The binder covers a mostly helical surface of L-rhamnose mutarotase from Oceanobacillus iheyensis, where a tryptophan, a proline and a phenylalanine lie among lysines and glutamates.

Target sequence: MKRKGFIMTVYPDKHDEYEKRHNEIWPEMVAELKKHGAHNYSIFLDKQTNQLFGYIEIEDEEKWSKMAETSINQKWWKFMKPVMKTNSDDSPVSTDLTEVFHMD

Starting antibody Fv: VH: EVQLVQSGAEVKKPGESLKISCKGSGYTDDTLGIGWVRQMPGKGLEWMGIITPEALFKRYSPSFQGQVTISADKSITTAYLQWSSLKASDTAMYYCARFIHLRDPDDLELWGQGTLVTVSS VL: DIVMTQTPLSSPVTLGQPASISCRSSQSLYLFDDLYLLSWLQQRPGQPPRLLIYEASNRDSGVPDRFSGSGAGTDFTLKISRVEAEDVGVYYCMQNPYGKYTFGGGTKVEIK

Backbone model:
């Protein structure tokens, strides 16, 4: 497993909607994430800064890299666009984090 | 040929357990959900819940949460609906379906033929 | 939960005449772009349901062009331009924009 951390940004007035949409995540989206090797996916919100901290464990980088190409993921990005900062291709604006500590 | 085939009709008494099956054939995409729908005699359709076998993800309608168990066995492409203790009010036709809420061009929505469950003393 | 309301409950129609079925949702079924996740199902007597229309207006494969779907937001319509004997049955709208599925109460189409 490889561990990845990243930061995204939710719009200040969309905290509750962001949480609601994830609580009601599409069953096919969960299945697609697992198919592409995702494990222990958590997203934390800092309400003061509107930052979303993502943590995910992946089985394989090449396998995971194909997730973005899937139809279901592309539709999820379009769906989430009104509530968060996105790039021109609808992907979330994201900053990769460096792991500085891990304990089993 | 792509189809969903359900187990045969059941006649049961109140308090008995039951597990009915829905076997898929001819399809290979296991990311799609298999759902269960109840139709009481002379009534409309009621969504009971959905399962995506690979993700072990389940979602129940609030009306059916805790009333039934939905499960799957991917190795034989089969979904199940089960009761631990049947009631006379469980008498109904039960359909399985491959629900597609976001369609791709080659997706197929499929319905099983139905399983009639009769529960009477 | 989203409530789906169908009208009419029963639609007796003369062969060859049009039928129109309405479905109203308690919340918008909008997902993104111009996409509304509203489906129409047909259930002929003694048969399982069959998909007719998906995404509010798209006919499923093999569905005759006399069936058409329209609508946006909370208000959707299924039309049968010329009812045939084989169109007898119960029609249901169904929504699923958030991975939760809800059916309308059904509309019975019958020949008078």
């Amino acid at each position: 497993m490889k561990r990845k951390g990243f930061i995204m940004t939710v719009y200040p007035d969309k905290h509750d909607e962001y949480e609601k949409r994830h609580n009601e995540i599409w069953p096919e989206m969960v299945a697609e994430l697992k198919k592409h090797g995702a494990h222990n996916y958590s997203i934390f919100l800092d309400k003061q800064t509107n930052q979303l901290f993502g943590y995910i464990e992946i089985e394989d980088e090449e396998k995971w890299s194909k997730m973005a190409e899937t139809s279901i993921n592309q539709k999820w990005w379009k769906f989430m666009k009104p509530v968060m900062k996105t790039n021109s291709d609808d992907s979330p604006v994201s900053t990769d984090l460096t792991e500085v500590f891990h304990m089993d | 040929e792509v189809q969903l085939v359900q187990s045969g009709a059941e006649v049961k008494k109140p308090g008995e357990s039951l597990k009915i099956s829905c076997k898929g054939s001819g399809y290979t995409d296991d990311t799609l959900g298999i759902g269960w729908v109840r139709q009481m005699p002379g009534k409309g359709l009621e969504w009971m819940g959905i399962i995506t076998p690979e993700a072990l993800f389940k979602r129940y309608s609030p009306s059916f949460q805790g009333q039934v168990t939905i499960s799957a066995d991917k190795s034989i492409t089969t979904a199940y609906l089960q009761w631990s203790s049947l009631k006379a009010s469980d008498t109904a036709m039960y359909y399985c379906a491959r629900f597609i809420h976001l369609r791709d061009p080659d997706d197929l929505e499929l319905w099983g033929q139905g399983t009639l469950v009769t529960v009477s003393s | 939960d989203i409530v789906m309301t169908q009208t009419p409950l029963s639609s007796p129609v003369t062969l060859g005449q049009p039928a129109s079925i309405s479905c109203r949702s308690s919340q918008s079924l909008y997902l993104f772009d111009d996409l509304y996740l509203l489906s129409w199902l047909q259930q002929r007597p003694g048969q399982p349901p069959r998909l007719l229309i998906y995404e509010a207006s798209n006919r499923d494969s093999g569905v005759p062009d006399r069936f058409s779907g329209s609508g946006a937001g909370t208000d959707f319509t299924l039309k049968i331009s010329r009812v045939e004997a084989e169109d007898v049955g119960v029609y249901y709208c169904m929504q699923n924009p958030y991975g939760k599925y809800t059916f309308g109460g059904g509309t019975k189409v019958e020949i008078k």

All structures and outcomes here are computed predictions, not measurements. Binder residues are marked HC (heavy chain) or LC (light chain) and numbered sequentially along each chain; unmarked residues are the target's. Each mutant is built on and compared with the baseline, the best design so far.

Does HC Thr52Val + HC Phe57Asp + HC Pro105Asp gain or lose affinity?

Result: Neither, by prediction. In CDR-H2, the similarly sized valine keeps threonine's contacts with Pro27 and Ala31. HC Asp57 lets go of Pro27, but HC Arg59 picks it up, perhaps compensating. HC position 105 makes no lasting contact either way.

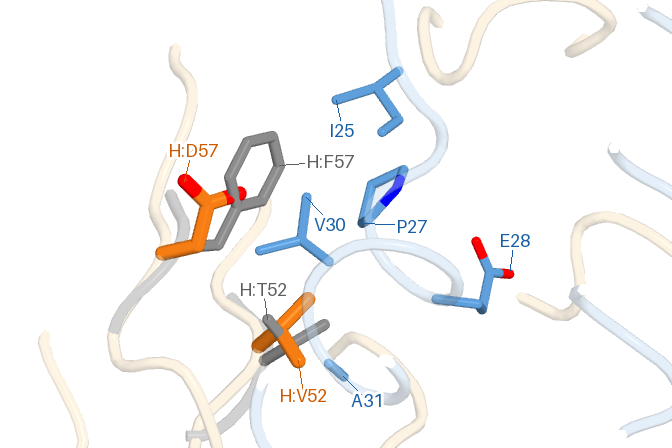
HC Thr52Val + HC Phe57Asp near Pro27, Val30 and Ala31, with old side chains gray, new ones orange and target residues blue. Throughout, dashed lines are the polar contacts of just the one model drawn; the text counts only contacts that most of the models share.

Does HC Ala55Ile help, hurt or stay neutral?

Result: Neutral, as modelled. The larger CDR-H2 side chain still meets Val30, Ala31 and Lys34. A backbone hydrogen bond to Lys34 appears, possibly offset as HC Thr52 loses Pro27 and HC Phe57 loses Val30.

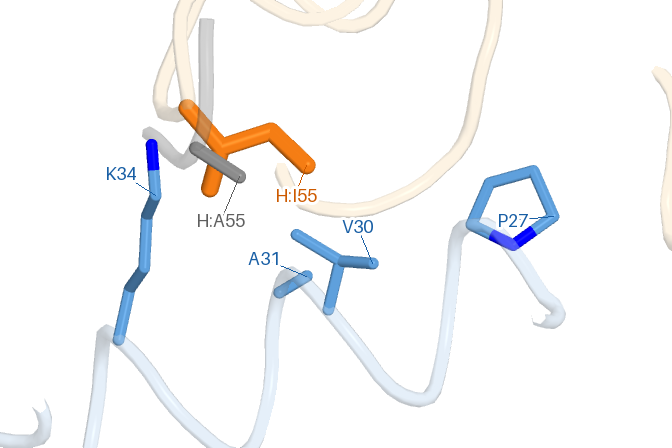
HC Ala55Ile beside Val30, Ala31 and Lys34.

If built, would HC Gly33Asn + HC Thr52Trp + HC Ala55Asp beat the baseline?

Result: Probably not; it is predicted to fall short. HC Asp55 forms a salt bridge with Lys34, but both replaced CDR-H2 residues leave Ala31, and HC His101 no longer rests against Trp26. HC position 33 still only grazes Glu28. The lost nonpolar contact may outweigh the new charge pairing.

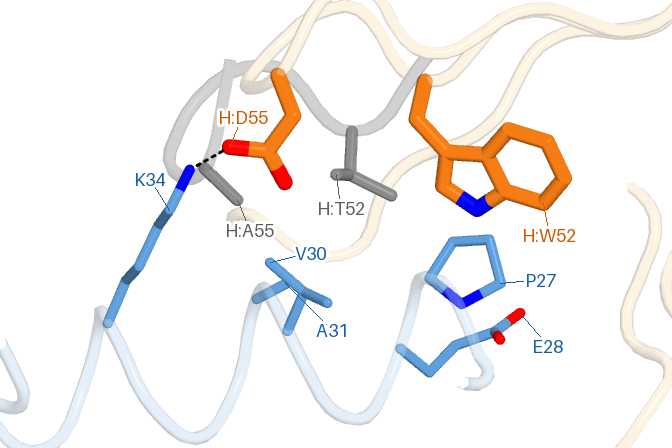
HC Thr52Trp + HC Ala55Asp near Pro27, Ala31 and Lys34.

Gain, loss or no change from HC Ala55Trp + HC Leu102Gln?

Result: A predicted loss. Tryptophan leaves the helix patch that alanine covered, perhaps for lack of room. In CDR-H3, glutamine keeps leucine's partners and hydrogen-bonds to Lys75, but HC Asp104 loses its salt bridge to that lysine.

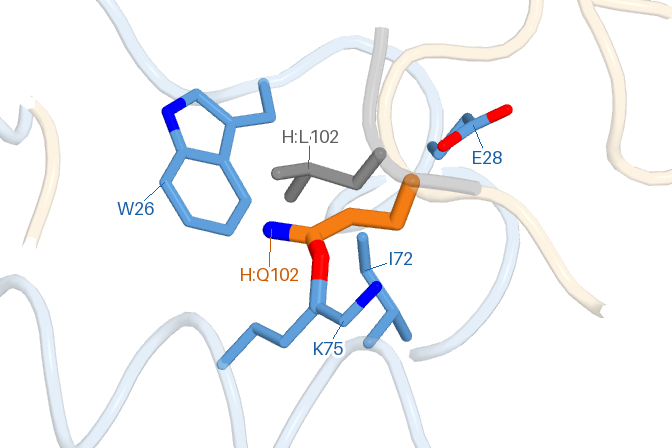
HC Leu102Gln among Trp26, Glu28, Ile72 and Lys75.

Would ordering LC Pro97Tyr give me a better binder?

Result: Yes, a better one by prediction, and it becomes the baseline. This CDR-L3 proline only brushes Trp26, whereas tyrosine lies against Phe79, plausibly a good aromatic match. Next door, LC Tyr98 gains contact with Lys20 and a hydrogen bond to Glu17.

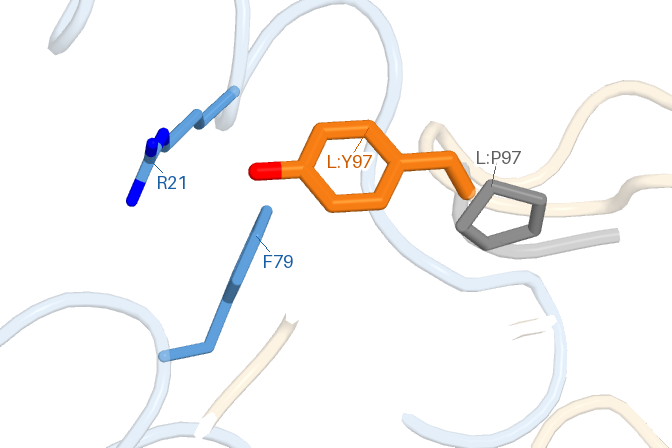
LC Pro97Tyr with Arg21 and Phe79.

Would HC Thr31Lys + LC Phe32Val bind less well than the baseline?

Result: No, it is expected to bind about as well. In CDR-H1, lysine abandons Ala31 and Lys35 and sits near the like-charged Lys75. In CDR-L1, valine keeps Lys78 but misses Lys75 and Phe79. The contacts do not explain why this is tolerated.

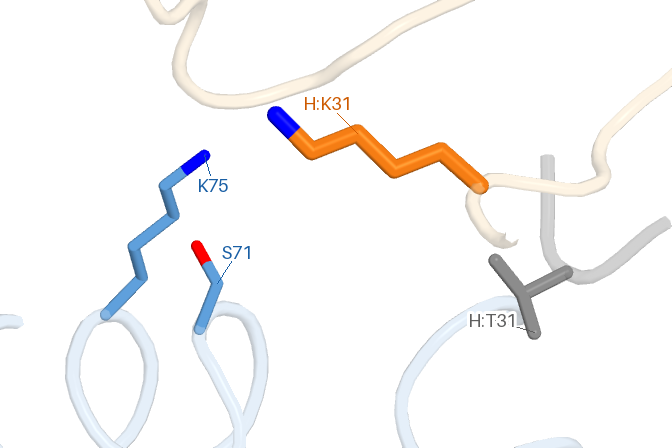
HC Thr31Lys near Ser71 and Lys75, with the old binder laid onto the new pose.

Could you tell me whether HC Gly33Ala + HC Pro53Tyr gains or loses affinity?

Result: It gains predicted affinity, and both replacements are kept. Neither position has a steady contact beforehand, and afterward alanine merely skims Glu28. Neighboring HC Glu54 now reaches Ala31 and Lys35, so the benefit may come indirectly, through loop shape.

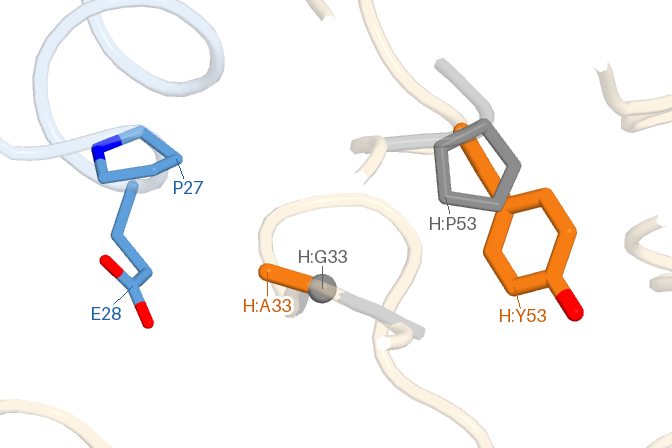
HC Gly33Ala + HC Pro53Tyr with Pro27 and Glu28.

How does HC Thr52Phe + HC Leu102Asp + LC Leu31Trp rate: helpful, harmful or neutral?

Result: Neutral, as computed. LC Trp31 adds Trp26 and Lys75 to leucine's contact with Phe79, and HC Phe52 adds Glu28. HC Asp102, however, gives up Trp26 and scarcely reaches Lys75, so the changes may cancel.

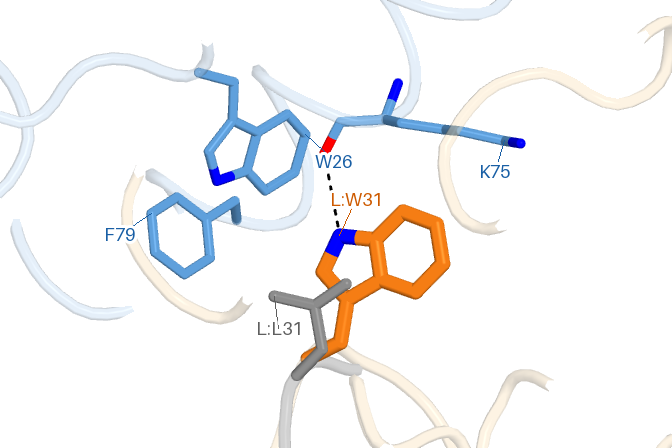
LC Leu31Trp among Trp26, Lys75 and Phe79.

Assuming HC Glu54Lys + LC Phe32Tyr + LC Tyr97Val were built, would it beat the baseline?

Result: Probably not; they are predicted to be even. Lysine drops glutamate's contacts with Ala31, Lys34 and Lys35, valine hardly reaches Phe79, and LC Tyr32 keeps phenylalanine's partners. New contacts from HC Asp30 and HC Ala55 may fill the gap.

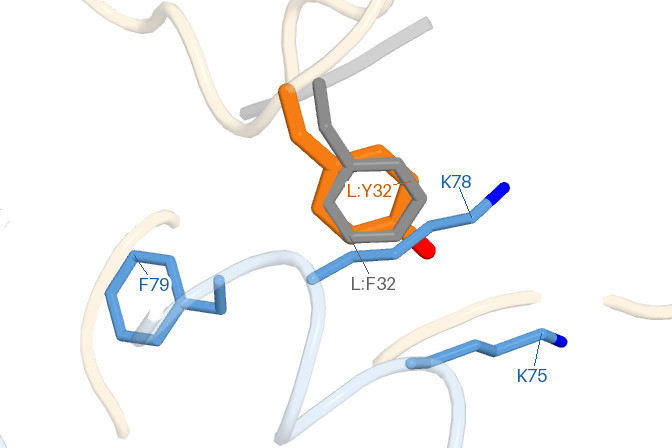
LC Phe32Tyr beside Lys75, Lys78 and Phe79.

Gain, loss or no change from HC Thr52Val + HC Ile100Pro + LC Phe32Tyr?

Result: No predicted change. Each replacement inherits its predecessor's contacts: valine with Pro27 and Ala31, proline faintly with Glu28, and tyrosine with Lys75, Lys78 and Phe79.

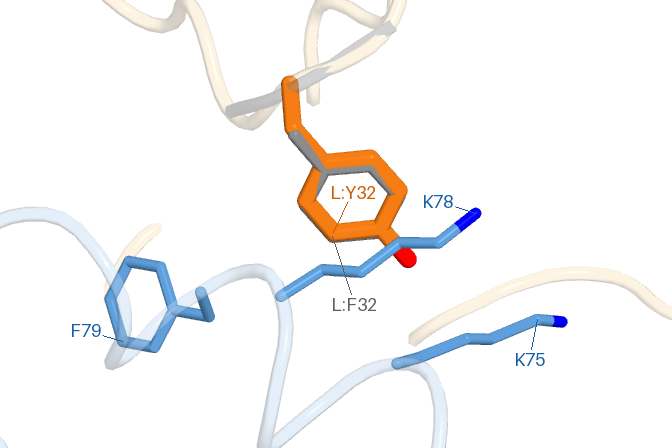
LC Phe32Tyr with Lys75, Lys78 and Phe79.

Would ordering HC Ala33Tyr + LC Gly99Leu give me a better binder?

Result: No, a worse one by prediction. Tyrosine hydrogen-bonds to Glu28, and both new side chains reach Pro27, but the glycine's backbone hydrogen bond with Glu24 disappears. The binder shifts, taking HC Ile50 and HC Thr52 off Pro27, which suggests crowding.

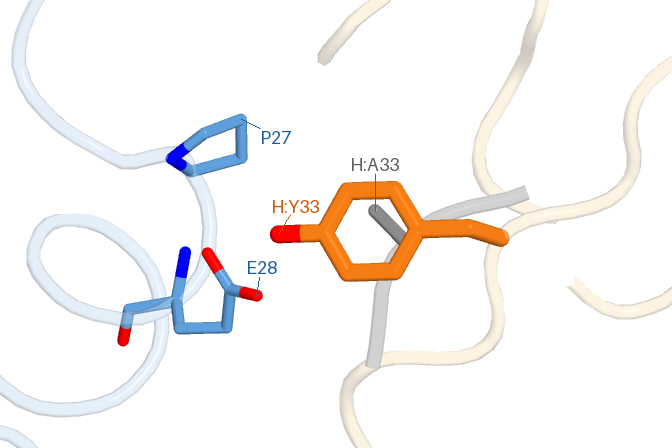
HC Ala33Tyr beside Pro27 and Glu28.

Would HC Ala33Pro + HC Phe57Asp + HC His101Phe bind less well than the baseline?

Result: No, about as well in the model. HC Phe101 stays against Trp26, though its ring cannot make histidine's hydrogen bond. Aspartate loosens the contact with Pro27 and Val30, while proline meets Glu28 more fully, perhaps balancing the losses.

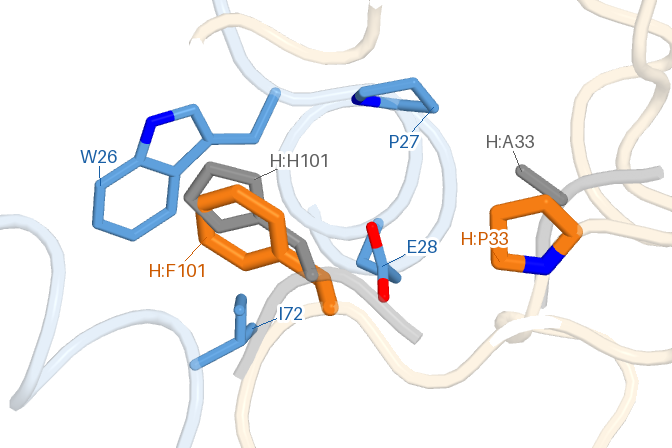
HC Ala33Pro + HC His101Phe near Trp26, Pro27 and Glu28.

Does HC Phe99Tyr + LC Phe32Tyr + LC Asp34Asn gain or lose affinity?

Result: It gains slightly in predicted affinity and becomes the baseline. HC Tyr99 in CDR-H3 settles against Pro27 and Glu28, where phenylalanine only grazes the latter, and HC Leu102 gains a backbone hydrogen bond to Lys75. LC Tyr32 keeps the same partners, and LC position 34 still has no steady one. No replacement can be credited alone.

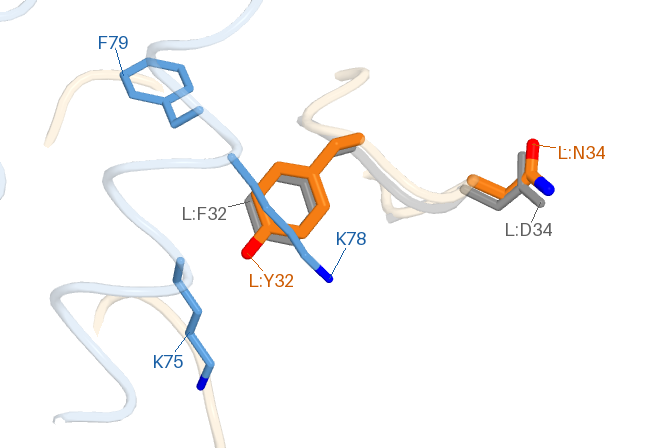
LC Phe32Tyr + LC Asp34Asn with Lys75, Lys78 and Phe79.

Does HC Glu54Tyr + LC Tyr97Leu help, hurt or stay neutral?

Result: It hurts, as modelled. HC Tyr54 loses Ala31, while leucine retains Phe79 and adds a backbone hydrogen bond to Trp26. The cost may lie in CDR-H3, where hydrogen bonds from HC Leu102 to Lys75 and HC Asp104 to Ser71 vanish.

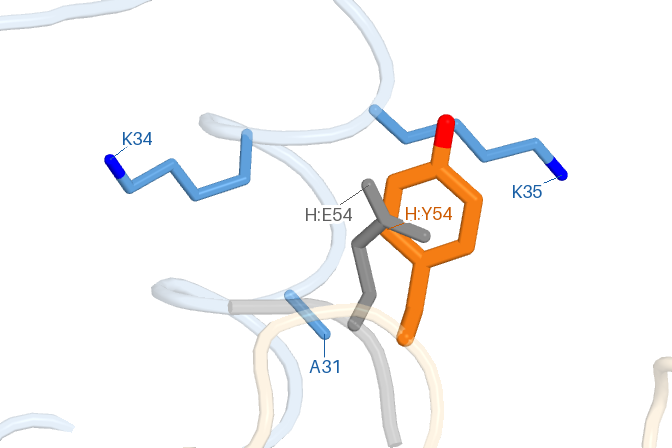
HC Glu54Tyr near Ala31, Lys34 and Lys35.

If built, would HC Glu54Tyr + HC Pro105Asp + LC Tyr32Phe beat the baseline?

Result: Probably not; it is expected to fall short. Contacts at the replaced positions are unchanged, yet the same CDR-H3 hydrogen bonds disappear. HC Glu54Tyr, shared with the previous mutant, is the likely cause, though it is not tested alone.

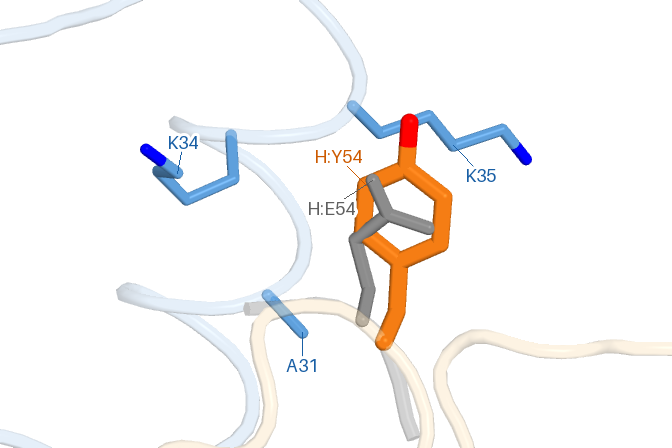
HC Glu54Tyr with Ala31, Lys34 and Lys35.

Gain, loss or no change from HC Ile100Asp + HC Pro105Asp + LC Gly99Ser?

Result: A predicted gain, and all three are kept. Serine turns glycine's glancing contacts into a closer fit with Glu24 and Pro27, including a backbone hydrogen bond to Glu24. HC Asp105 stays clear of the target. HC Asp100 presses against Glu28 despite their like charges, but HC His101 gains hydrogen bonds to Glu28 and Lys75, which may help outweigh the repulsion.

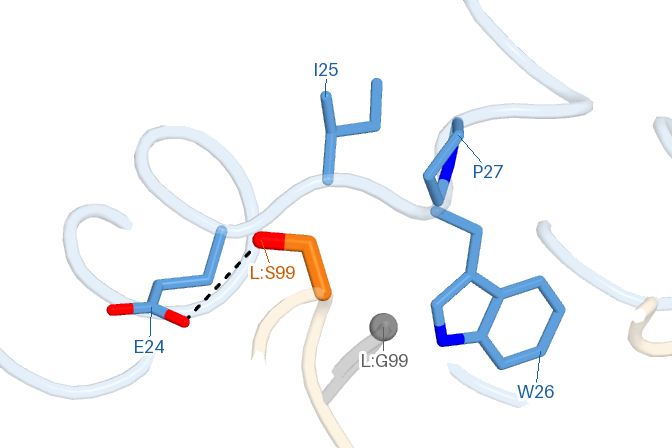
LC Gly99Ser beside Glu24, Ile25, Trp26 and Pro27.

Would ordering LC Tyr32Phe give me a better binder?

Result: No, an equivalent one by prediction. The ring keeps Lys75 and Lys78 and adds Phe79, while HC Thr31 loses Ala31 and Glu32. The hydroxyl appears dispensable.

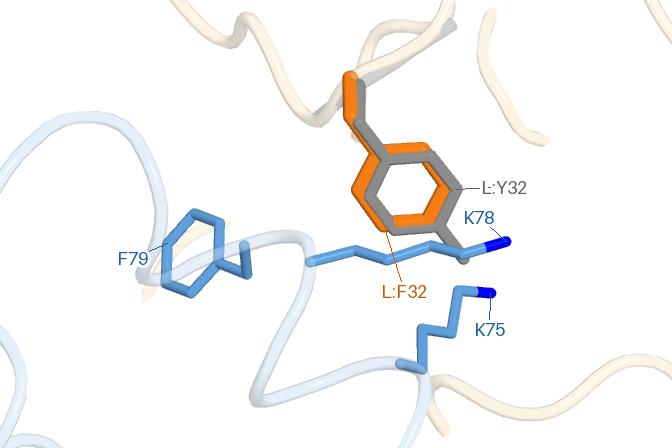
LC Tyr32Phe beside Lys75, Lys78 and Phe79.

The best design carries HC Gly33Ala + HC Pro53Tyr + HC Phe99Tyr + HC Ile100Asp + HC Pro105Asp + LC Phe32Tyr + LC Asp34Asn + LC Pro97Tyr + LC Gly99Ser. It is predicted to bind far better than the start, with a confidently modelled interface.

Final sequence: VH: EVQLVQSGAEVKKPGESLKISCKGSGYTDDTLAIGWVRQMPGKGLEWMGIITYEALFKRYSPSFQGQVTISADKSITTAYLQWSSLKASDTAMYYCARYDHLRDDDDLELWGQGTLVTVSS VL: DIVMTQTPLSSPVTLGQPASISCRSSQSLYLYDNLYLLSWLQQRPGQPPRLLIYEASNRDSGVPDRFSGSGAGTDFTLKISRVEAEDVGVYYCMQNYYSKYTFGGGTKVEIK

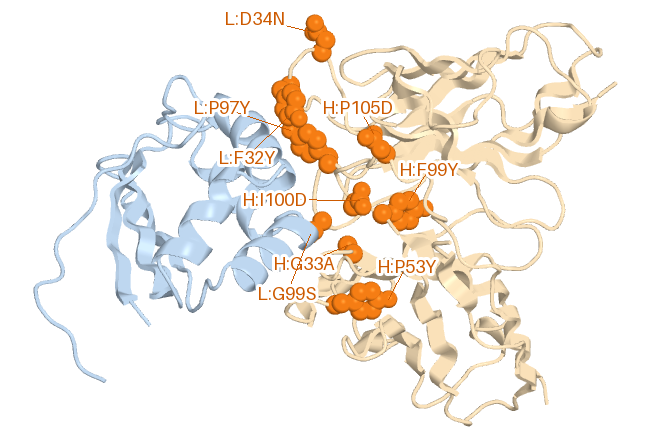
The final complex, with the target pale blue, the binder pale orange and side chains that differ from the start as orange spheres.

What does this target want from a binder?

The predictions favor covering Trp26, Pro27 and Phe79 with rings and nonpolar groups, supported by hydrogen bonds. In CDR-L3, that means LC Tyr97 against Phe79, the only replacement that helps when tried alone, although valine is tolerated in one combination. Beside it, LC Tyr98 reaches Glu17 and a small LC Ser99 fits against Glu24. HC His101 engages Trp26 and Glu28, CDR-H2 covers Pro27 and the helix through Lys35, and either phenylalanine or tyrosine serves at LC position 32, along Lys75 and Lys78.

The predictions also favor a compact residue at HC position 33. They argue against tyrosine at HC position 54, tryptophan or aspartate at HC position 55, and added bulk at HC position 33 together with LC position 99, though all these warnings come from combined replacements. A new salt bridge or hydrogen bond does not appear to be enough when it displaces the packing around it.